Side-chain substitutions in an antibody Fv modelled against a heavy metal transport/detoxification protein

The site on this heavy metal transport/detoxification protein from Bacillota posed a problem of mixed chemistry. It consisted mostly of β-strands and the end of the chain, where aliphatic side chains lay among lysines and glutamates, so a binder had to cover nonpolar surface while accommodating the charges beside it. All structures and binding effects described here were computed, not measured in experiments.

The target sequence was: MLKKLSIEGMTCNHCVKRVENGLSELPGVKSVKVNLGSKSALVETEGEFDIQLLFNAVDEAGYDLTNVEVL

The starting Fv was: VH: QVQLQQSGPRLVRPSQTLSLTCAISGDSISSSDFIWSWIRQSPSRGLEWLGRTLYLNDWKDDYAVSVKSRITVNPDTSRNQFTLQLNSVTPEDTALYYCARTDIGGTEGVVTFDYWGQGTLVTVSS VL: QSALTQPASVSGSPGQSITISCTGTSSDIGGYDYVSWYQQHPDKAPKVLLYEVSKRPSGVSSRFSGSKSGNTASLTISGLQAEDQADYHCSSFSSEELYVFGGGTKLTVL

The predicted pose of the binder on its target:
Amino acid sequence: MLKKLSIEGMTCNHCVKRVENGLSELPGVKSVKVNLGSKSALVETEGEFDIQLLFNAVDEAGYDLTNVEVL
Amino acid sequence: QVQLQQSGPRLVRPSQTLSLTCAISGDSISSSDFIWSWIRQSPSRGLEWLGRTLYLNDWKDDYAVSVKSRITVNPDTSRNQFTLQLNSVTPEDTALYYCARTDIGGTEGVVTFDYWGQGTLVTVSS
Amino acid sequence: QSALTQPASVSGSPGQSITISCTGTSSDIGGYDYVSWYQQHPDKAPKVLLYEVSKRPSGVSSRFSGSKSGNTASLTISGLQAEDQADYHCSSFSSEELYVFGGGTKLTVL
């Protein structure tokens, strides 16, 4: 299942790496790509996935997850 | 600016493979901002999504349940194009075939087809 | 047939308003706000009119508006004009099929 995450507060490449690492460590996440220019991330998940884990991981990285869209 | 140009044969015999090509100009097929789909249109079924491909660290594909046993969508990065292969066709596969783009990096909705090819009418008949 | 249900045809006179319905289930229209509408003139590819239920792409007239209630989405065309004569298709995200379309509605302007 593919998801697009809208993320506010990312302003540099260090931000991208923190978010990618935080998301990639979640159980059930297969692939992550963060795009600083579009303020977004693409995430591939396996099975039934609790989207609250995405909100928590982005918050712990220091940024705001404002929307999750299923693709 | 962005253009999707279709090519391929218009007549296919039953049991053969239908093959169509969609050449992309203005975008890179391997950009993770875009999803590339095939959609067909017939009088009896209207518009019908068939399958998609997108690049996210590797190529991901998804296919409609109705055709998933017979369909392949293949990207070709060297030619900046993607193809549809539909095996074992029957007259029920006669339709107007479109390729289409979804811009998941933009603002016009992640489940909307914003650019379409010109369409290819494929007839499956003996 | 199609996963979403649209009327086969509707008609109206210039200057009037018409509404086209699109009915699905809780797995698509009822569960998500990812309804799109497409206009298709003869021998042309479909063109996006609305996305995310009611949002218009730039360049699309404000005469086109959209809404949904429960499992039914609606496209309203106000101030009907001759060039509005076309086929109209709804689509939605589906948790079961990814993308589903309606069967299409032919609009005739009398």
């Amino acid at each position: 299942m593919l998801k697009k995450l809208s993320i506010e507060g990312m302003t540099c490449n260090h931000c991208v790496k923190r978010v990618e690492n935080g998301l990639s460590e979640l159980p059930g996440v297969k692939s992550v790509k963060v795009n600083l220019g579009s303020k977004s991330a693409l995430v591939e998940t396996e099975g039934e996935f609790d989207i609250q884990l995405l909100f928590n991981a982005v918050d712990e990285a220091g940024y705001d997850l404002t929307n999750v869209e299923v693709l | 600016q962005v253009q999707l140009q279709q090519s391929g044969p218009r007549l296919v015999r039953p049991s053969q493979t239908l093959s169509l090509t969609c050449a992309i100009s203005g975008d890179s097929i391997s950009s993770s901002d875009f999803i590339w789909s095939w959609i067909r249109q017939s009088p009896s079924r209207g518009l019908e999504w068939l399958g998609r491909t997108l690049y996210l660290n590797d190529w991901k594909d998804d296919y409609a349940v109705s055709v998933k046993s017979r369909i392949t969508v293949n990207p070709d990065t060297s030619r900046n194009q993607f193809t549809l292969q539909l095996n074992s066709v029957t007259p029920e596969d006669t339709a107007l075939y479109y390729c289409a783009r979804t811009d998941i990096g933009g603002t016009e909705g992640v489940v909307t087809f914003d650019y379409w090819g010109q369409g290819t009418l494929v007839t499956v008949s003996s | 047939q199609s996963a979403l249900t649209q009327p086969a045809s509707v008609s109206g006179s210039p200057g009037q308003s018409i509404t086209i319905s699109c009915t699905g289930t809780s797995s698509d229209i009822g569960g998500y706000d990812y309804v799109s509408w497409y206009q298709q003139h003869p021998d042309k590819a479909p063109k996006v009119l609305l996305y995310e239920v009611s949002k218009r792409p730039s360049g699309v007239s404000s005469r086109f508006s959209g809404s949904k209630s429960g499992n039914t989405a609606s496209l309203t065309i106000s101030g009907l004009q001759a060039e509005d004569q076309a086929d109209y298709h709804c689509s939605s995200f589906s948790s079961e099929e990814l993308y589903v379309f309606g069967g299409g509605t032919k609009l005739t302007v009398l």

Residues were numbered sequentially along each chain, without an antibody numbering scheme. Heavy-chain and light-chain residues belong to the binder.

The first candidate carried light-chain Leu98→His in CDR-L3, where the leucine only grazed target Leu71. It ranked higher and became the working design. Histidine was just as peripheral, so the contacts did not explain the gain.

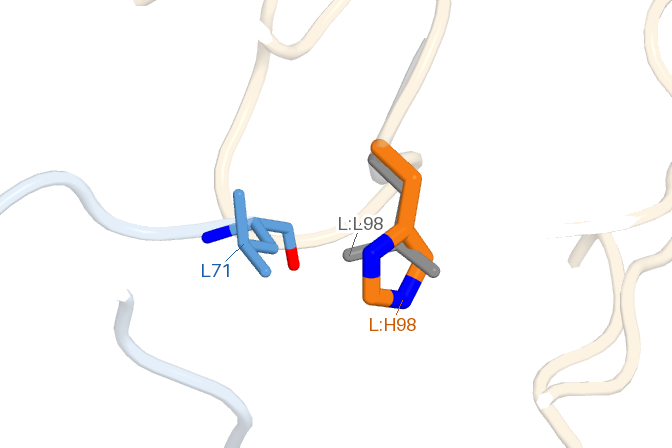
Light-chain Leu98→His beside target Leu71, with the old side chain in gray, the new one in orange and the target in blue. Only one of the repeated predictions is pictured each time, with dashes for its possible hydrogen bonds; the text goes by what most predictions agree on, which may be fewer bonds.

Light-chain Phe93→Asn removed a CDR-L3 ring that rested against target Val70 and Leu71. Predicted binding was essentially unchanged, and phenylalanine was retained. Asparagine hydrogen-bonded to the Val70 backbone, while heavy-chain Ser32 and Thr107 gained contact with target Lys33 and Ser38, respectively. These additions may have offset the lost nonpolar contact.

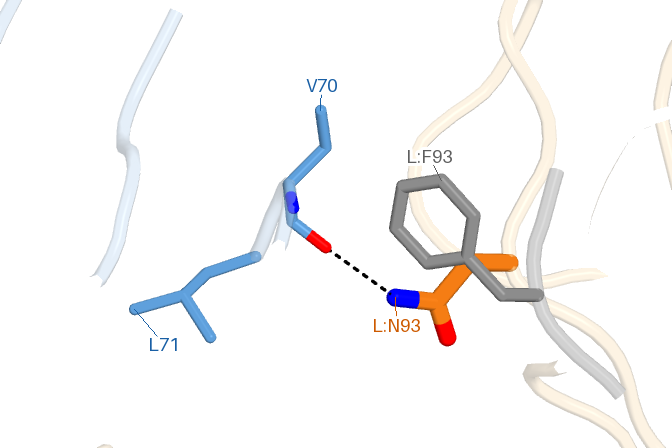
Light-chain Phe93→Asn with target Val70 and Leu71.

Heavy-chain Leu56→Asp altered a CDR-H2 residue that lay across target Ser31, Val32, Lys33 and Leu42. The calculation strongly disfavored it and yielded no reliable bound arrangement. Despite the nearby lysine, a carboxylate was probably costly to desolvate and a poor cover for Leu42.

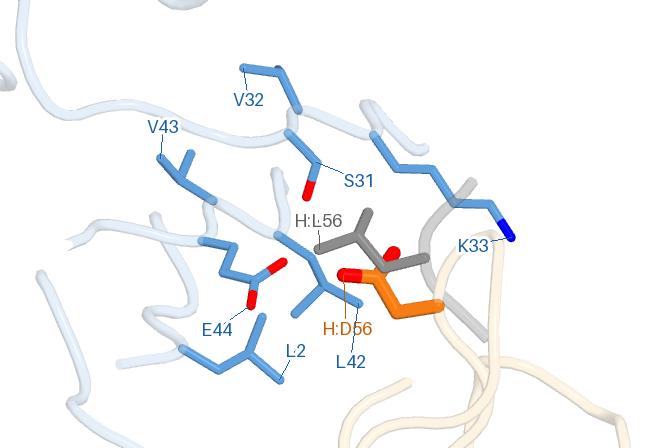
Heavy-chain Leu56→Asp with target Ser31, Val32, Lys33, Leu42 and their neighbors.

In CDR-H3, heavy-chain Ile104→Phe enlarged a residue that contacted target Leu42 and Leu71 and hydrogen-bonded through its backbone to target Lys4. The candidate ranked far lower. Phenylalanine kept those interactions and also pressed against Lys4, and other binder residues gained contact with target Val70 and Leu71, but heavy-chain Asp33 lost its hydrogen bond to target Asn35. The ring may have shifted the fit, at a cost that the added contacts did not repay.

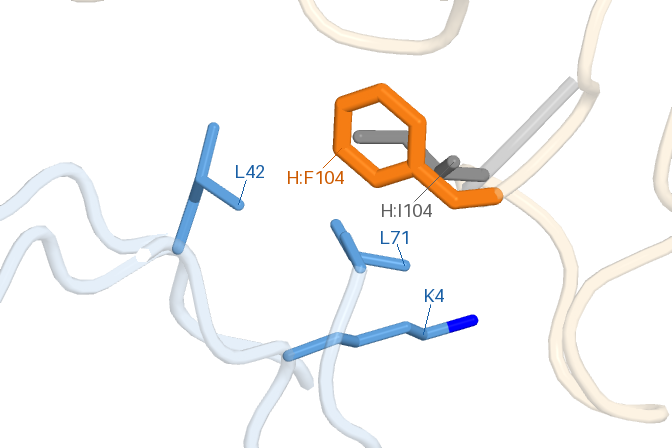
Heavy-chain Ile104→Phe among target Lys4, Leu42 and Leu71.

Heavy-chain Leu56→Ala was combined with light-chain His98→Tyr. The leucine had spanned target Ser31 to Lys33 and Leu42, while the histidine brushed target Leu71. Predicted binding was weaker. Alanine reached only Lys33, which heavy-chain Asn57 now also touched, and tyrosine remained marginal. Uncovering Leu42 was a plausible cause, although the two substitutions were not separated.

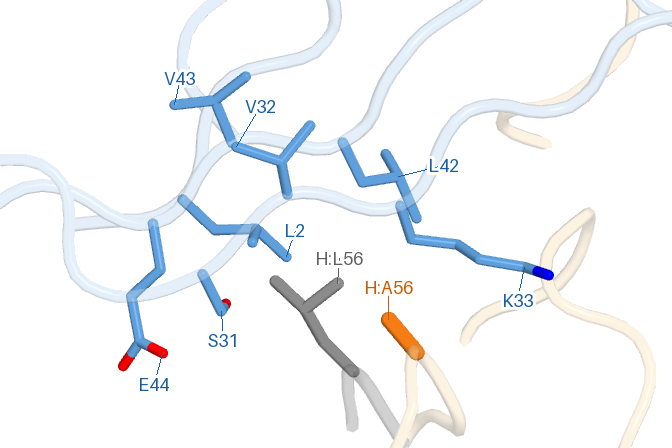
Heavy-chain Leu56→Ala with target Ser31, Val32, Lys33, Leu42 and their neighbors.

Heavy-chain Leu56→Val shortened the same leucine over target Ser31 to Lys33 and Leu42. This was predicted to boost binding and entered the working design. Valine retained only the Leu42 contact. Heavy-chain Asn57 met Lys33, and heavy-chain Asp33 gained a hydrogen bond to target Ser38, while heavy-chain Lys60 lost its bond to Ser31. A compact aliphatic group apparently covered Leu42 while letting neighboring residues settle.

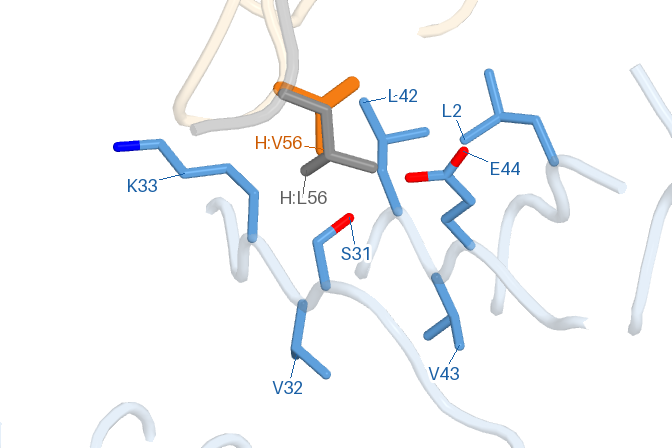
Heavy-chain Leu56→Val with target Ser31, Val32, Lys33, Leu42 and their neighbors.

Heavy-chain Leu54→Asn placed an amide in CDR-H2 where leucine had leaned on target Leu2. Predicted binding was much weaker, and the complex could not be modelled with confidence. Because the two side chains are similar in size, loss of nonpolar character was the likely cause.

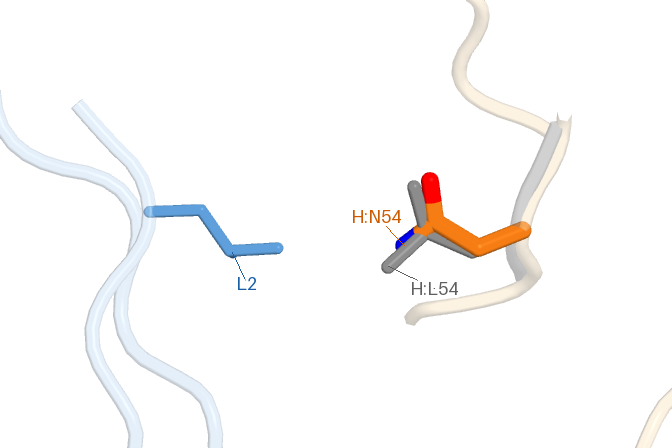
Heavy-chain Leu54→Asn near target Leu2, with the variant superimposed on the earlier design's pose.

Heavy-chain Val111→Met and light-chain Tyr34→Leu both lay near target Val70. The CDR-H3 valine scarcely reached it, whereas the CDR-L1 tyrosine lay against it and hydrogen-bonded to its backbone. The pair ranked far lower. Methionine contacted target Leu71, but leucine only skimmed Val70, and heavy-chain Asp33 lost its bond to target Ser38. Removing the tyrosine's ring and hydroxyl may have mattered, though methionine could also have contributed.

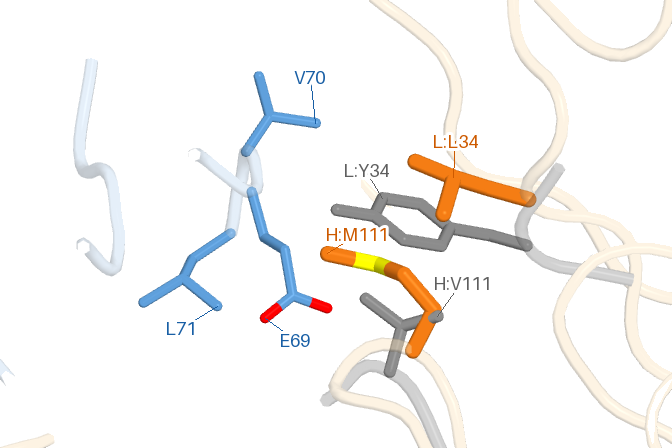
Heavy-chain Val111→Met and light-chain Tyr34→Leu with target Glu69, Val70 and Leu71.

Heavy-chain Ser32→Tyr enlarged a CDR-H1 residue at the fringe of target Lys33 and Leu42. It was disfavored by the calculation. Tyrosine made fuller contact with Lys33, which left the decline without an evident explanation.

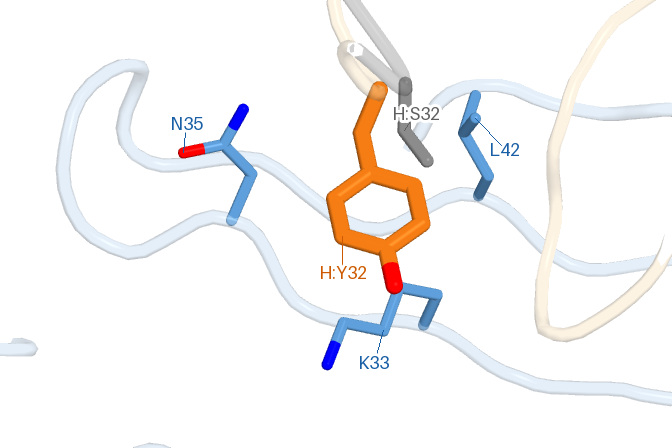
Heavy-chain Ser32→Tyr with target Lys33, Asn35 and Leu42.

Heavy-chain Gly105→Leu and Thr112→Tyr changed CDR-H3 together. The glycine had lightly touched target Lys4 and Ser38, and the threonine had no persistent target contact. The combination was predicted to diminish binding sharply. Leucine settled against Ser38, heavy-chain Asp33 lost its hydrogen bond to that serine, and tyrosine found no steady partner. Crowding or restriction of the loop at the former glycine was possible, but an indirect effect of tyrosine could not be excluded.

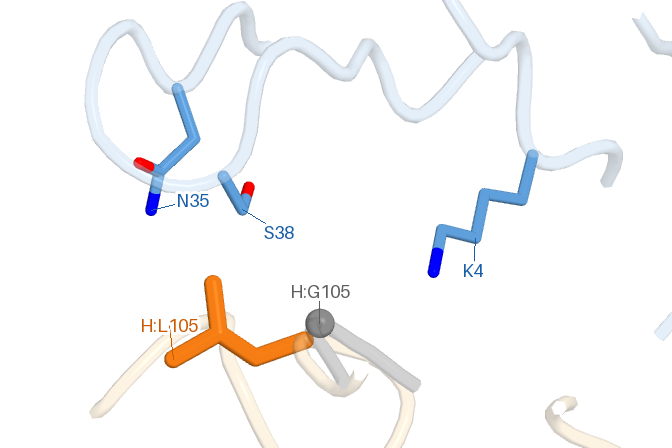
Heavy-chain Gly105→Leu with target Lys4, Asn35 and Ser38.

Heavy-chain Val110→Pro replaced a CDR-H3 side chain seated against target Glu69 and Leu71. The candidate ranked far lower, and its placement on the target was uncertain. Proline restricts the backbone and removes its amide hydrogen, which may have distorted the loop.

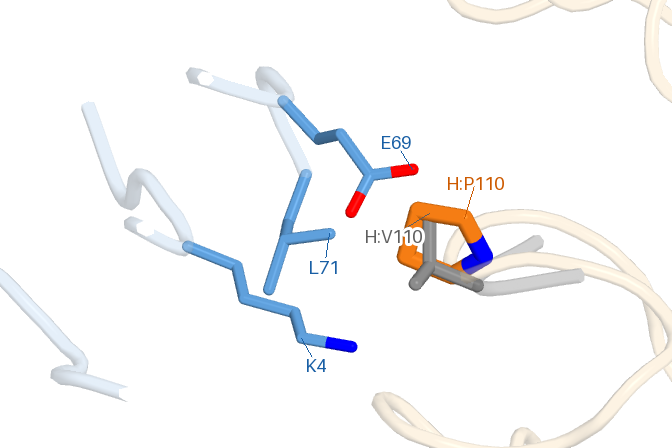
Heavy-chain Val110→Pro with target Lys4, Glu69 and Leu71.

Heavy-chain Ile104→Leu was paired with light-chain Phe93→Val. Both original residues touched target Leu71, with isoleucine also engaging target Lys4 and Leu42, and phenylalanine target Val70. The calculation strongly disfavored the pair and gave no dependable pose. Both replacements were hydrophobic, suggesting that shape mattered around Leu71, although neither could be blamed alone.

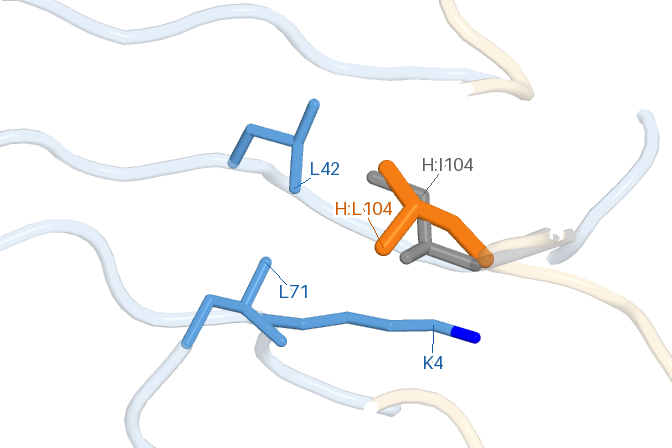
Heavy-chain Ile104→Leu among target Lys4, Leu42 and Leu71.

Heavy-chain Ser32→Asn and Val111→Arg altered residues with only glancing contacts, the serine to target Lys33 and Leu42 and the valine to target Val70. Predicted binding was stronger, and both joined the working design. Asparagine lay against Lys33, arginine hydrogen-bonded to the Val70 backbone, and light-chain Ser95 reached target Met1. Meanwhile, heavy-chain Asn57 left Lys33 and light-chain Tyr34 lost its bond to Val70. The new residues may have served those target groups better than the former partners had, but their separate contributions were unknown.

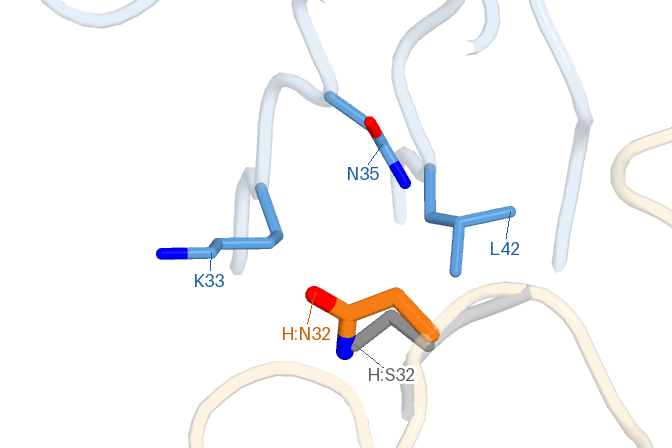
Heavy-chain Ser32→Asn with target Lys33, Asn35 and Leu42.

Heavy-chain Val56→Trp and Arg111→Tyr put aromatic rings in place of the valine on target Leu42 and the arginine bonded to the target Val70 backbone. This candidate ranked far lower. Tyrosine preserved the backbone bond, and tryptophan spread over target Leu2, Lys33, Leu42 and Glu44 and hydrogen-bonded to target Ser31. Although further contacts formed elsewhere, heavy-chain Leu54 left Leu2, and heavy-chain Asp33 and Asn57 lost their respective bonds to target Asn35 and the target Val32 backbone. The added bulk probably displaced established interactions.

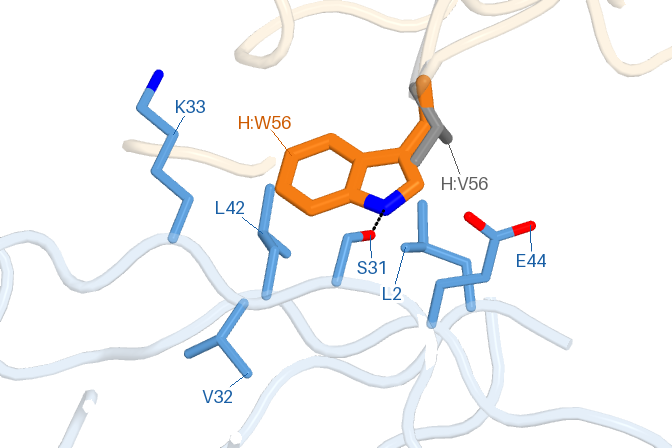
Heavy-chain Val56→Trp with target Leu2, Ser31, Val32, Lys33, Leu42 and Glu44, the old binder superimposed on the new pose.

Heavy-chain Leu54→Tyr exchanged the leucine on target Leu2 for a phenol. It was predicted to diminish binding. Tyrosine kept the Leu2 contact and added a hydrogen bond to target Glu44. Together with the larger penalty for asparagine, this suggested that an aliphatic fit to Leu2 was worth more than a polar interaction here.

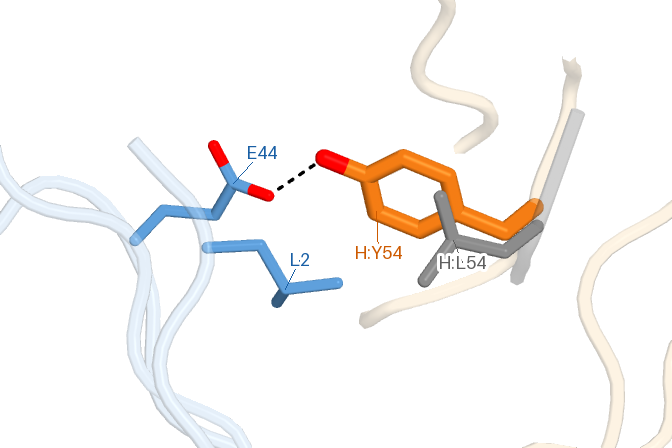
Heavy-chain Leu54→Tyr with target Leu2 and Glu44.

Heavy-chain Asn32→Tyr and Arg111→Tyr replaced the partners of target Lys33 and the target Val70 backbone. Predicted binding was much weaker. Both tyrosines maintained those interactions, the first adding a hydrogen bond to Lys33 and the second lying against Val70 and target Leu71. Heavy-chain Val56 also reached target Leu2. However, light-chain Phe93 lost contact with Leu71 and light-chain Ser95 with target Met1, so the rings may have gained their contacts at the expense of CDR-L3.

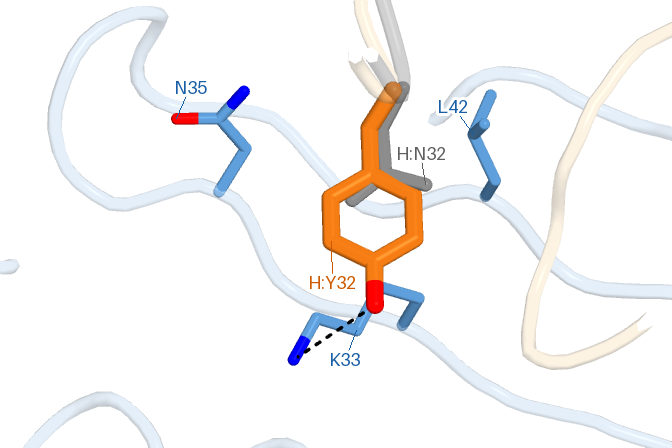
Heavy-chain Asn32→Tyr with target Lys33, Asn35 and Leu42.

Heavy-chain Asp33→Asn and Arg111→Trp changed residues that hydrogen-bonded to target Asn35 and the target Val70 backbone, respectively. The pair was disfavored by the calculation. Both bonds survived, asparagine added a bond to target Ser38, and tryptophan covered Val70 and target Leu71. Again heavy-chain Val56 reached target Leu2, while light-chain Phe93 and Ser95 withdrew from Leu71 and target Met1. The recurrence suggested that a ring at heavy-chain position 111 could compete with CDR-L3, although no such ring was tested alone.

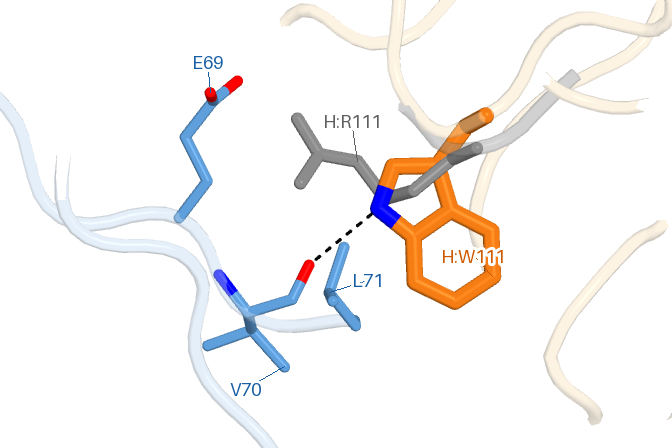
Heavy-chain Arg111→Trp with target Glu69, Val70 and Leu71.

Light-chain Ser95→Ile introduced a larger, nonpolar group where serine touched target Met1. The candidate ranked about the same, and serine stayed. Isoleucine also contacted Met1, so extra hydrophobic surface seemed to offer little there.

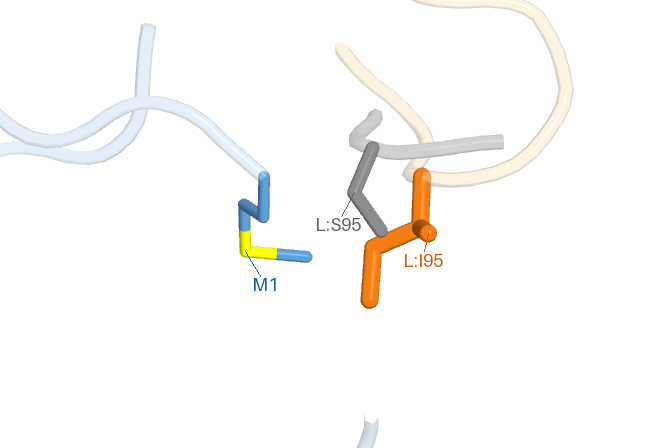
Light-chain Ser95→Ile beside target Met1.

The best design overall carried heavy-chain Ser32→Asn, Leu56→Val and Val111→Arg with light-chain Leu98→His. It ranked far higher than the starting Fv, and its interface was predicted with confidence.

Its sequence was: VH: QVQLQQSGPRLVRPSQTLSLTCAISGDSISSNDFIWSWIRQSPSRGLEWLGRTLYVNDWKDDYAVSVKSRITVNPDTSRNQFTLQLNSVTPEDTALYYCARTDIGGTEGVRTFDYWGQGTLVTVSS VL: QSALTQPASVSGSPGQSITISCTGTSSDIGGYDYVSWYQQHPDKAPKVLLYEVSKRPSGVSSRFSGSKSGNTASLTISGLQAEDQADYHCSSFSSEEHYVFGGGTKLTVL

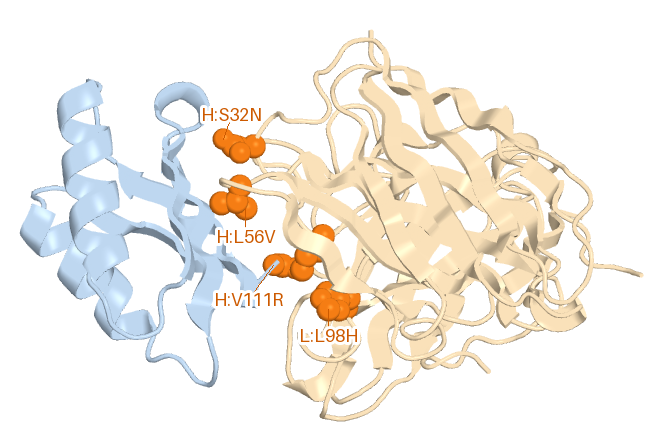
The whole final complex, with the target in pale blue, the binder in pale orange and side chains that differ from the start as orange spheres.

Overall, the predictions favored closely fitted aliphatic side chains over the target's leucines: heavy-chain Leu54 on Leu2, Val56 on Leu42, Ile104 on Leu42 and Leu71, and Val110 on Leu71. Polar groups surrounded them in the favored model. Heavy-chain Arg52, Asn57 and Arg111 hydrogen-bonded to the target backbone at Leu71, Val32 and Val70, respectively, and the backbone of heavy-chain Ile104 and Gly106 engaged target Lys4. Heavy-chain Asn32, Asp33 and Lys60 met target Lys33, Asn35 and Glu44, the last through a salt bridge, although several of these polar positions were never varied. On the light chain, histidine was preferred to leucine at position 98, while asparagine at 93 and isoleucine at 95 were tolerated.

The predictions argued against asparagine or tyrosine at heavy-chain position 54, aspartate at 56, phenylalanine at 104, proline at 110 and tyrosine at 32. Paired substitutions gave less certain warnings against alanine or tryptophan at heavy-chain position 56, bulk at 105, rings at 111 and loss of light-chain Tyr34. Larger side chains often added contacts yet ranked lower, so the calculation appeared to favor a compact nonpolar center with hydrogen bonds around it over sheer contact area.